# Side-chain swaps in a nanobody against a cyanobacterial helix-turn-helix protein

The target is a helix-turn-helix protein from Cyanophyceae.

Target sequence: MGLVKLRIKEFAAREGWTLKEVSERSKVPYSTVKSYAVSPGMVMADLTALRRLARTFDVLIEDLFDVVEE

Starting nanobody, numbered sequentially along the chain: EVQLVESGGGLVQPGGSLRLSCAASGRIYRINAMGWYRQAPGKGRELVAGIIVVINIIGYADSVKGRFTISRDNAKNTLYLQMNSLRPEDTAVYYCAFLVATPSGRPGDTYDYWGQGTLVTVSS

Predicted structure:
């Protein structure tokens, strides 16, 4: 499997939201949102956090991931 | 509607191995993600290993990398956790979780199902 990252910053920018606002809307703790947003490569992400973020951004869970060149 | 049943827990000596299974029953529209969590006495629940199904991405907690292997059998809707080189700190109740899509039509709408847990004890 290649390296992956979460598109948290991309979707937040699309909505015009800060990471704190993402946290408030998704009910995912801010520290978790920030950790996922700044990670440069593969991240072990909590499944319920991924579900909440996908719903908040109105996307599929798999849409949260971007494949990065190895 | 969906029920998850874990099995394979038990008492094992340090350095030993166990294989956990999580069988899903009921009508499943589409599985988006699957994972194993554990909760040790007096501790919070932590994700041990997970699979993002459509893109087939697998992740492990740092504490289990190289020792545990998550896998699944698509035909049976069954999730496995092979646990090798077990340590006393691996002692916990292990839970499986499935995120299952709903037919409701909103992107990201899933429902999380959890098993009742299976106890793993690693002790001399």
């Amino acid at each position: 499997m290649g390296l992956v990252k979460l598109r948290i910053k991309e979707f937040a920018a699309r909505e015009g939201w800060t990471l704190k606002e993402v946290s408030e809307r998704s009910k995912v703790p801010y520290s978790t949102v920030k950790s996922y947003a700044v990670s440069p490569g593969m991240v072990m992400a909590d499944l319920t956090a991924l579900r909440r973020l996908a719903r908040t951004f109105d996307v599929l869970i798999e849409d949260l991931f971007d494949v990065v060149e190895e | 509607e969906v029920q998850l049943v874990e099995s394979g827990g038990g008492l094992v000596q340090p350095g030993g191995s166990l294989r956990l299974s999580c069988a899903a029953s009921g009508r499943i529209y589409r599985i988006n993600a699957m994972g194993w969590y554990r909760q040790a006495p007096g501790k919070g629940r932590e994700l041990v290993a997970g699979i993002i199904v459509v893109i087939n991405i697998i992740g492990y907690a740092d504490s289990v990398k190289g020792r545990f292997t998550i896998s699944r059998d698509n035909a049976k809707n069954t999730l496995y956790l092979q646990m090798n080189s077990l340590r006393p700190e691996d002692t916990a109740v292990y839970y499986c979780a499935f995120l299952v899509a709903t037919p409701s039509g909103r992107p990201g709408d899933t429902y999380d199902y959890w098993g009742q847990g299976t106890l793993v004890t690693v002790s001399s």

All structures here are computed, and each outcome reflects how a structure prediction model scores the interface, with nothing measured.

## M34->D + I55->V

The first design, M34->D + I55->V, outperforms the starting nanobody in silico. In CDR2, valine keeps isoleucine's contact with target F65 but no longer rests against E62. CDR1 position 34 only grazes target L47 before and after.

Nearby, binder R30 gains a salt bridge to target E62, and binder N32 settles against I61. Those contacts may explain the result, though neither swap can claim it alone. Both carry forward in the current lead.

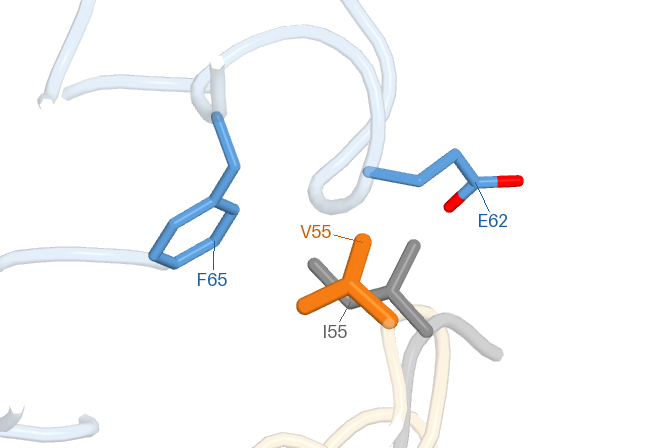
I55->V beside target E62 and F65, with the old side chain in gray, the new one in orange and target residues in blue. Here and below, any dashes link polar atoms that lie close in one sampled model; some don't hold up in repeat predictions, and the text doesn't count them.

## D34->L + I52->L

D34->L + I52->L brings a large predicted loss. The model cannot confidently place this nanobody on the target. In the lead, D34 hardly meets the target, while CDR2's I52 leans on target F65. Leucine branches differently and might fit there poorly, but either swap could be responsible.

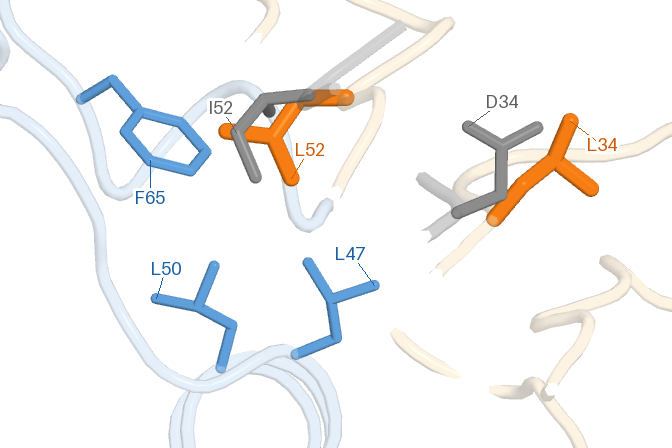
I52->L and D34->L with target L47, L50 and F65.

## V54->A

With V54->A in CDR2, predicted affinity is lower. Alanine still touches target E62, and binder I52 picks up I61 and E62. However, binder N32 loses target I61, V55 loses F65, and D112 loses its hydrogen bond to T48. Valine's extra bulk may help seat the surrounding loops, and it stays.

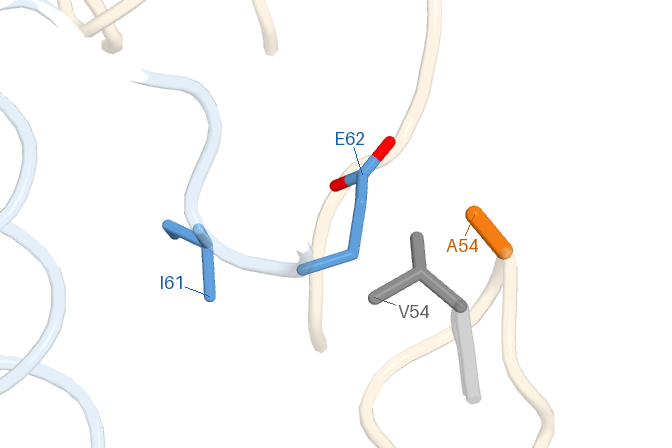
V54->A next to target I61 and E62.

## N32->P + V55->A

N32->P + V55->A leaves the score essentially level. Proline in CDR1 lies against target I61, as asparagine did. Alanine in CDR2 gives up target F65 and merely brushes V67. That contact may be dispensable, or proline may offset its loss. The lead is unchanged.

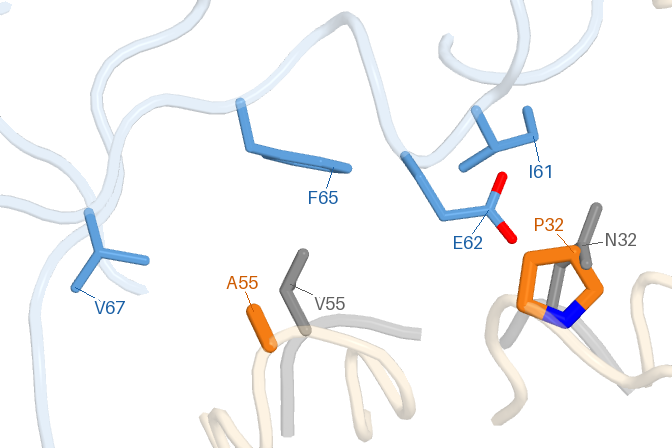
V55->A and N32->P with target I61, E62, F65 and V67.

## D34->E

Lengthening the acid with D34->E underperforms in silico. Both residues only skim target L47. Elsewhere, binder G108 gains a backbone hydrogen bond with target V59, while D112 loses its bond to T48. Position 34 usually faces a nanobody's core, so the effect may travel through CDR1's shape. Aspartate remains.

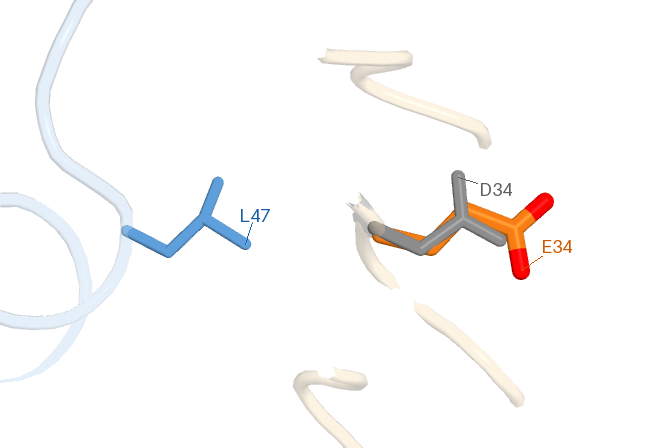
D34->E near target L47.

## D34->K + I58->L

The pair D34->K + I58->L is far inferior by the score. No reliable binding arrangement emerges. In the lead, D34 barely reaches target L47 and CDR2's I58 barely reaches V43, so direct contacts explain little. Reversing the charge at 34 could disturb the fold, although the leucine's role is unresolved.

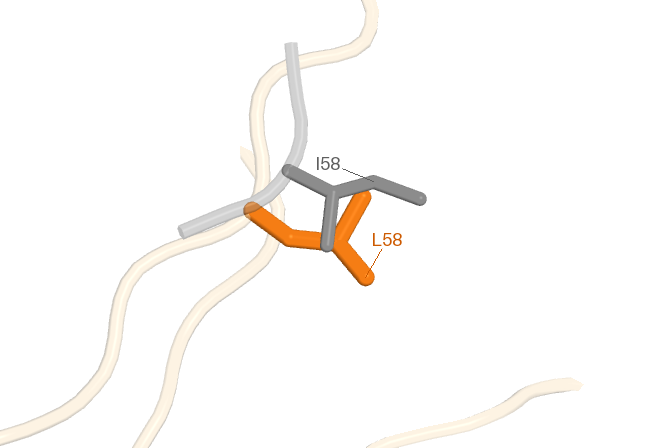
I58->L, with no target residue close enough to be drawn.

## I52->V + F98->Y

I52->V + F98->Y gives a predicted loss. The smaller valine still meets target F65, while CDR3 position 98 goes from grazing target L47 to having no consistent contact.

Binder R106 and D109 gain salt bridges to target D58 and R55, and G108 bonds to the V59 backbone. These additions evidently do not compensate for what changes elsewhere, which includes losing the hydrogen bond from binder D112 to target T48.

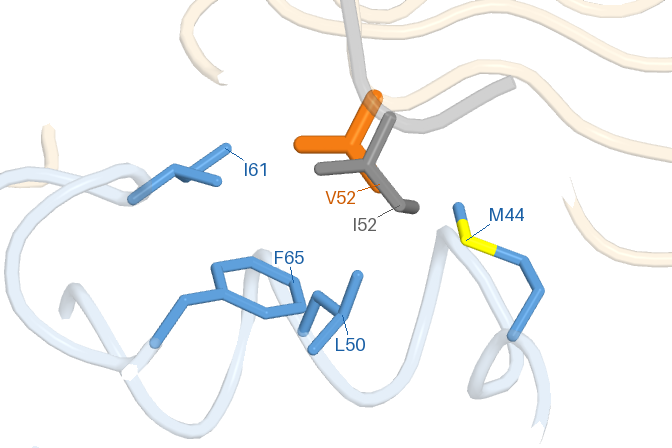
I52->V among target M44, L50, I61 and F65.

## P107->L + G108->D

Predicted affinity drops with P107->L + G108->D in CDR3. Proline lay along target D58, V59 and L60, whereas leucine reaches only L60. Glycine's backbone hydrogen bond to target R55 disappears, and aspartate scarcely touches that arginine despite its complementary charge. Binder D112 also loses target T48.

Proline restricts a backbone and glycine permits unusual turns, so the original pair probably shapes the loop to this surface.

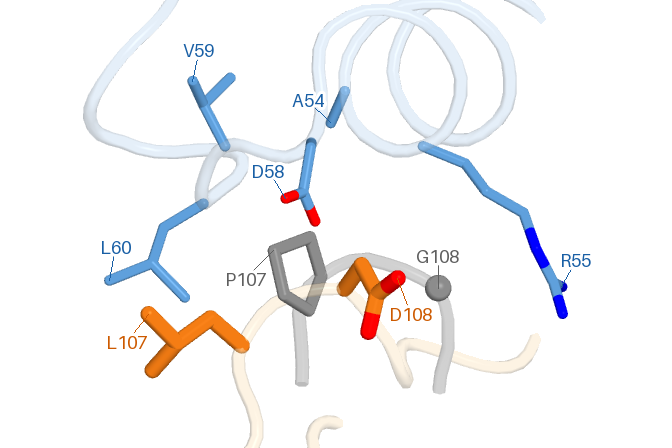
P107->L and G108->D with target A54, R55, D58, V59 and L60.

## V55->F

V55->F on its own causes a large predicted loss. Valine sat against target F65, but with phenylalanine the model finds no convincing complex. Isoleucine, valine and alanine have all been accommodated at this CDR2 position, which suggests that an aromatic ring needs more room than the site offers.

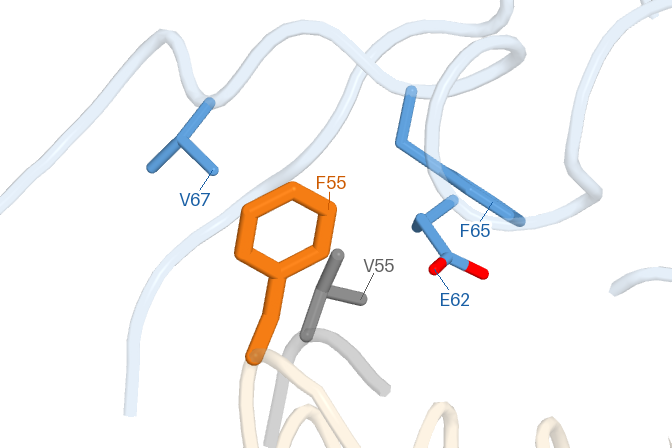
V55->F near target E62, F65 and V67.

## D112->L

D112->L in CDR3 is superior by the score. Aspartate made a hydrogen bond to target T48 and a salt bridge to R51. Leucine trades these for packing against target L47 and T48. Binder V54 also gains target I61, and R106 and D109 form salt bridges to D58 and R55.

Covering a nonpolar patch plausibly pays better here than pairing charges, which requires stripping water from both partners. L112 joins the current lead.

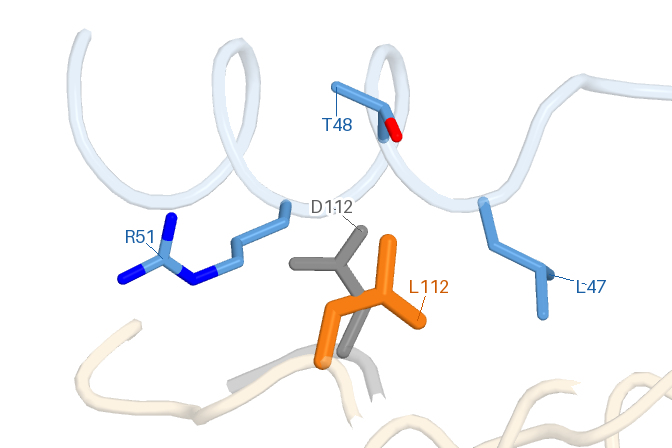
D112->L beside target L47, T48 and R51.

## R30->Q + L99->F

R30->Q + L99->F underperforms by a wide margin in silico. R30 in CDR1 only brushes target E62 in this lead, and glutamine finds no lasting partner. In CDR3, phenylalanine keeps leucine's contacts with target R51 and I61 and adds L47 and T48.

The neighbors rearrange: binder N32 and V54 lose target I61 as I52 gains it, and framework Y37 exchanges packing on target L47 for a bond to the T48 backbone. The ring may crowd the interface, though losing the arginine could also matter.

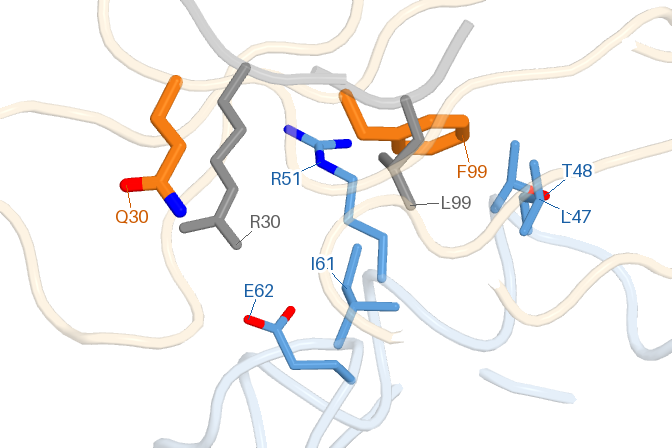
L99->F and R30->Q with target L47, T48, R51, I61 and E62.

## L99->Y + D109->S

Predicted affinity is much lower for L99->Y + D109->S, both in CDR3. Tyrosine keeps target R51, reaches L47 and hydrogen-bonds to T48, but abandons I61. Serine cannot maintain aspartate's salt bridge to target R55.

Binder V54 also loses target I61, R106 loses D58, and L112 loses L47. Again an aromatic at 99 seems to displace its neighbors, although its effect cannot be separated from the serine's.

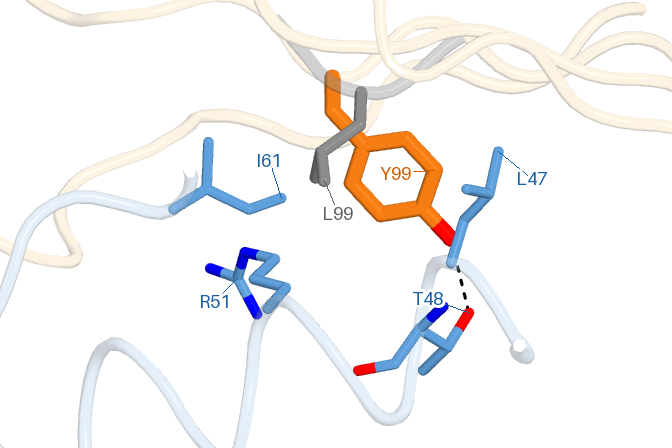
L99->Y among target L47, T48, R51 and I61.

## G35->M + D109->Q

A steep predicted loss follows G35->M + D109->Q. The model is left unsure how the two proteins meet. Neutral glutamine cannot reproduce D109's salt bridge to target R55. At the end of CDR1, G35 just touches target L47, and a methionine might fill space that this target residue needs.

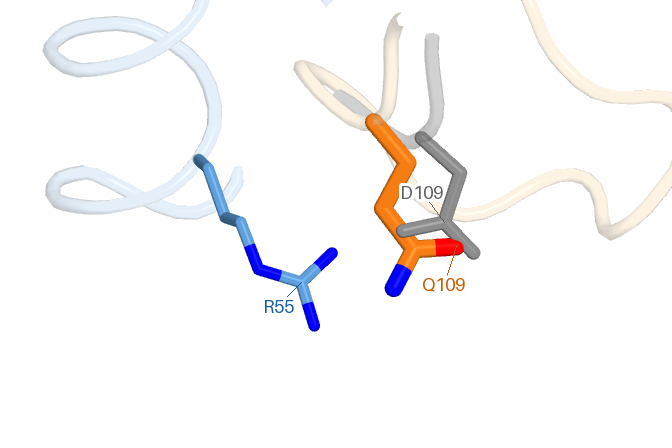
D109->Q near target R55, with the variant laid onto the earlier design's pose.

## G35->F + L99->V

G35->F + L99->V also ranks far below the lead in silico. It yields no dependable model of the complex. Valine would shorten the side chain that spans target R51 and I61, while phenylalanine adds bulk near target L47. Crowding at binder position 35 would fit both this design and the previous one, but neither tests it alone.

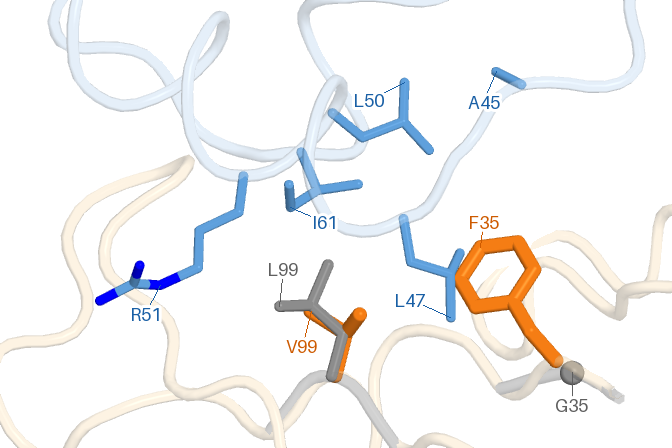
L99->V and G35->F laid onto the earlier design's pose, with target A45, L47, L50, R51 and I61.

## I57->T + Y111->N

I57->T + Y111->N delivers a predicted gain. CDR2 position 57 shifts from target V4 to V43, and threonine retains a branched shape while adding a hydroxyl that may suit a partly exposed site. CDR3 position 111 only grazes target R51 as either residue.

The salt bridges from binder R106 and D109 to target D58 and R55 vanish, so they appear optional. The contacts do not clearly explain the improvement, and both swaps enter the current lead together.

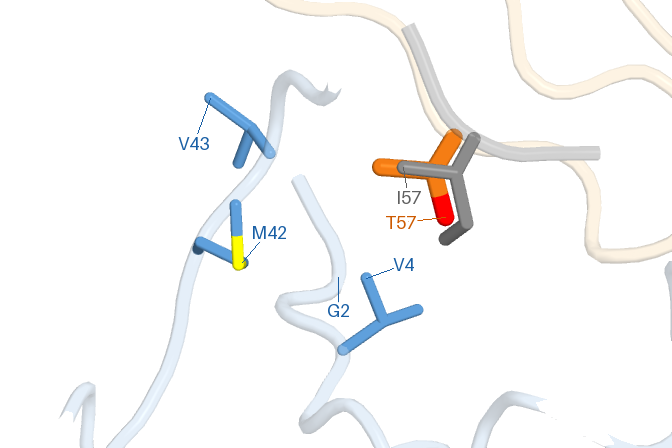
I57->T with target G2, V4, M42 and V43.

## G50->V + L112->D

G50->V + L112->D sharply lowers predicted affinity. Valine in CDR2 presses on target M44, which glycine hardly touched. Aspartate at 112 recovers its bonds to target T48 and R51 but surrenders leucine's packing on L47 and T48. Binder V55 gains target V67, while T110 loses its backbone hydrogen bond to R51.

This agrees with the earlier preference for L112, though added bulk at 50 may contribute too.

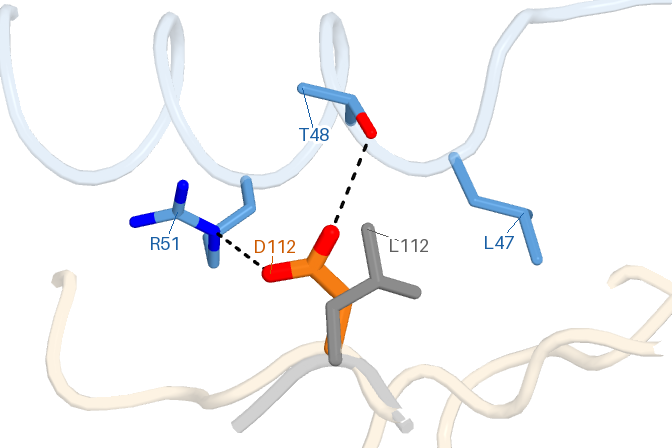
L112->D beside target L47, T48 and R51.

## I58->T + V100->T

With I58->T + V100->T, the design performs about the same in silico. CDR2 position 58 still only skims target V43, and CDR3 position 100 has no regular partner either way. Binder L112 adds contact with target R51. These peripheral sites seem to tolerate threonine, and the lead stands.

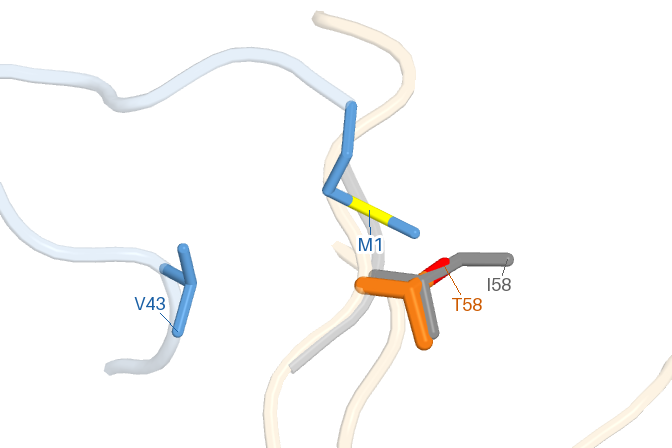
I58->T near target M1 and V43.

## The best design

The best design carries M34->D + I55->V + I57->T + Y111->N + D112->L. It is far superior to the starting nanobody by the score, and its predicted interface is moderately confident.

Final sequence: EVQLVESGGGLVQPGGSLRLSCAASGRIYRINADGWYRQAPGKGRELVAGIIVVVNTIGYADSVKGRFTISRDNAKNTLYLQMNSLRPEDTAVYYCAFLVATPSGRPGDTNLYWGQGTLVTVSS

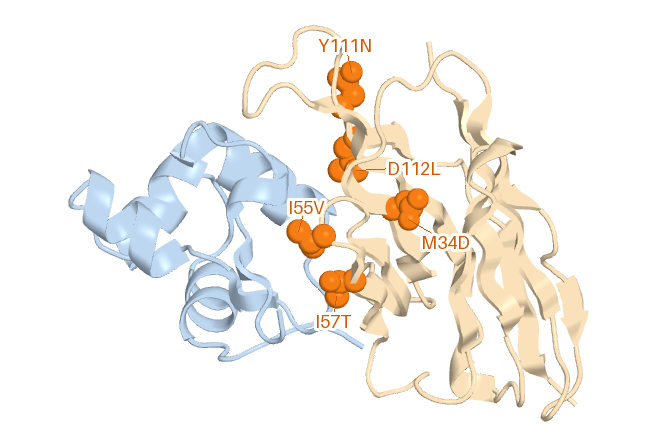
The whole final complex, with the target in pale blue, the binder in pale orange and the side chains that differ from the start as orange spheres.

## What this target wants from a binder

The predictions favor mostly aliphatic side chains over target L47, I61 and F65. Binder A33, L99 and L112 surround target L47, with L99 extending to R51 and I61. Leucine at 112 is the only improvement isolated by a single swap. In CDR2, medium-sized branched residues work well: I52 and V55 meet target F65, V54 covers I61 and E62, and T57 rests on V43.

Around that center, the modelled interface uses binder Y37 to hydrogen-bond with target D46 and the L47 backbone, and binder L47 to cover M44. In CDR1, R30 pairs with target E62 and N32 lies against I61. In CDR3, P107 follows target D58 through L60, while the backbones of G108 and T110 bond to V59 and R51. Aspartate is the preferred residue at 34 among those tried, for reasons the contacts leave unclear.

The predictions argue against phenylalanine at binder position 55, alanine at 54, glutamate at 34 and aspartate at 112. Paired swaps also suggest avoiding aromatics at 99, added bulk at G35 or G50, and replacement of P107 and G108. Extra salt bridges are an unreliable guide here, and the model seems to reward a snug nonpolar fit more consistently.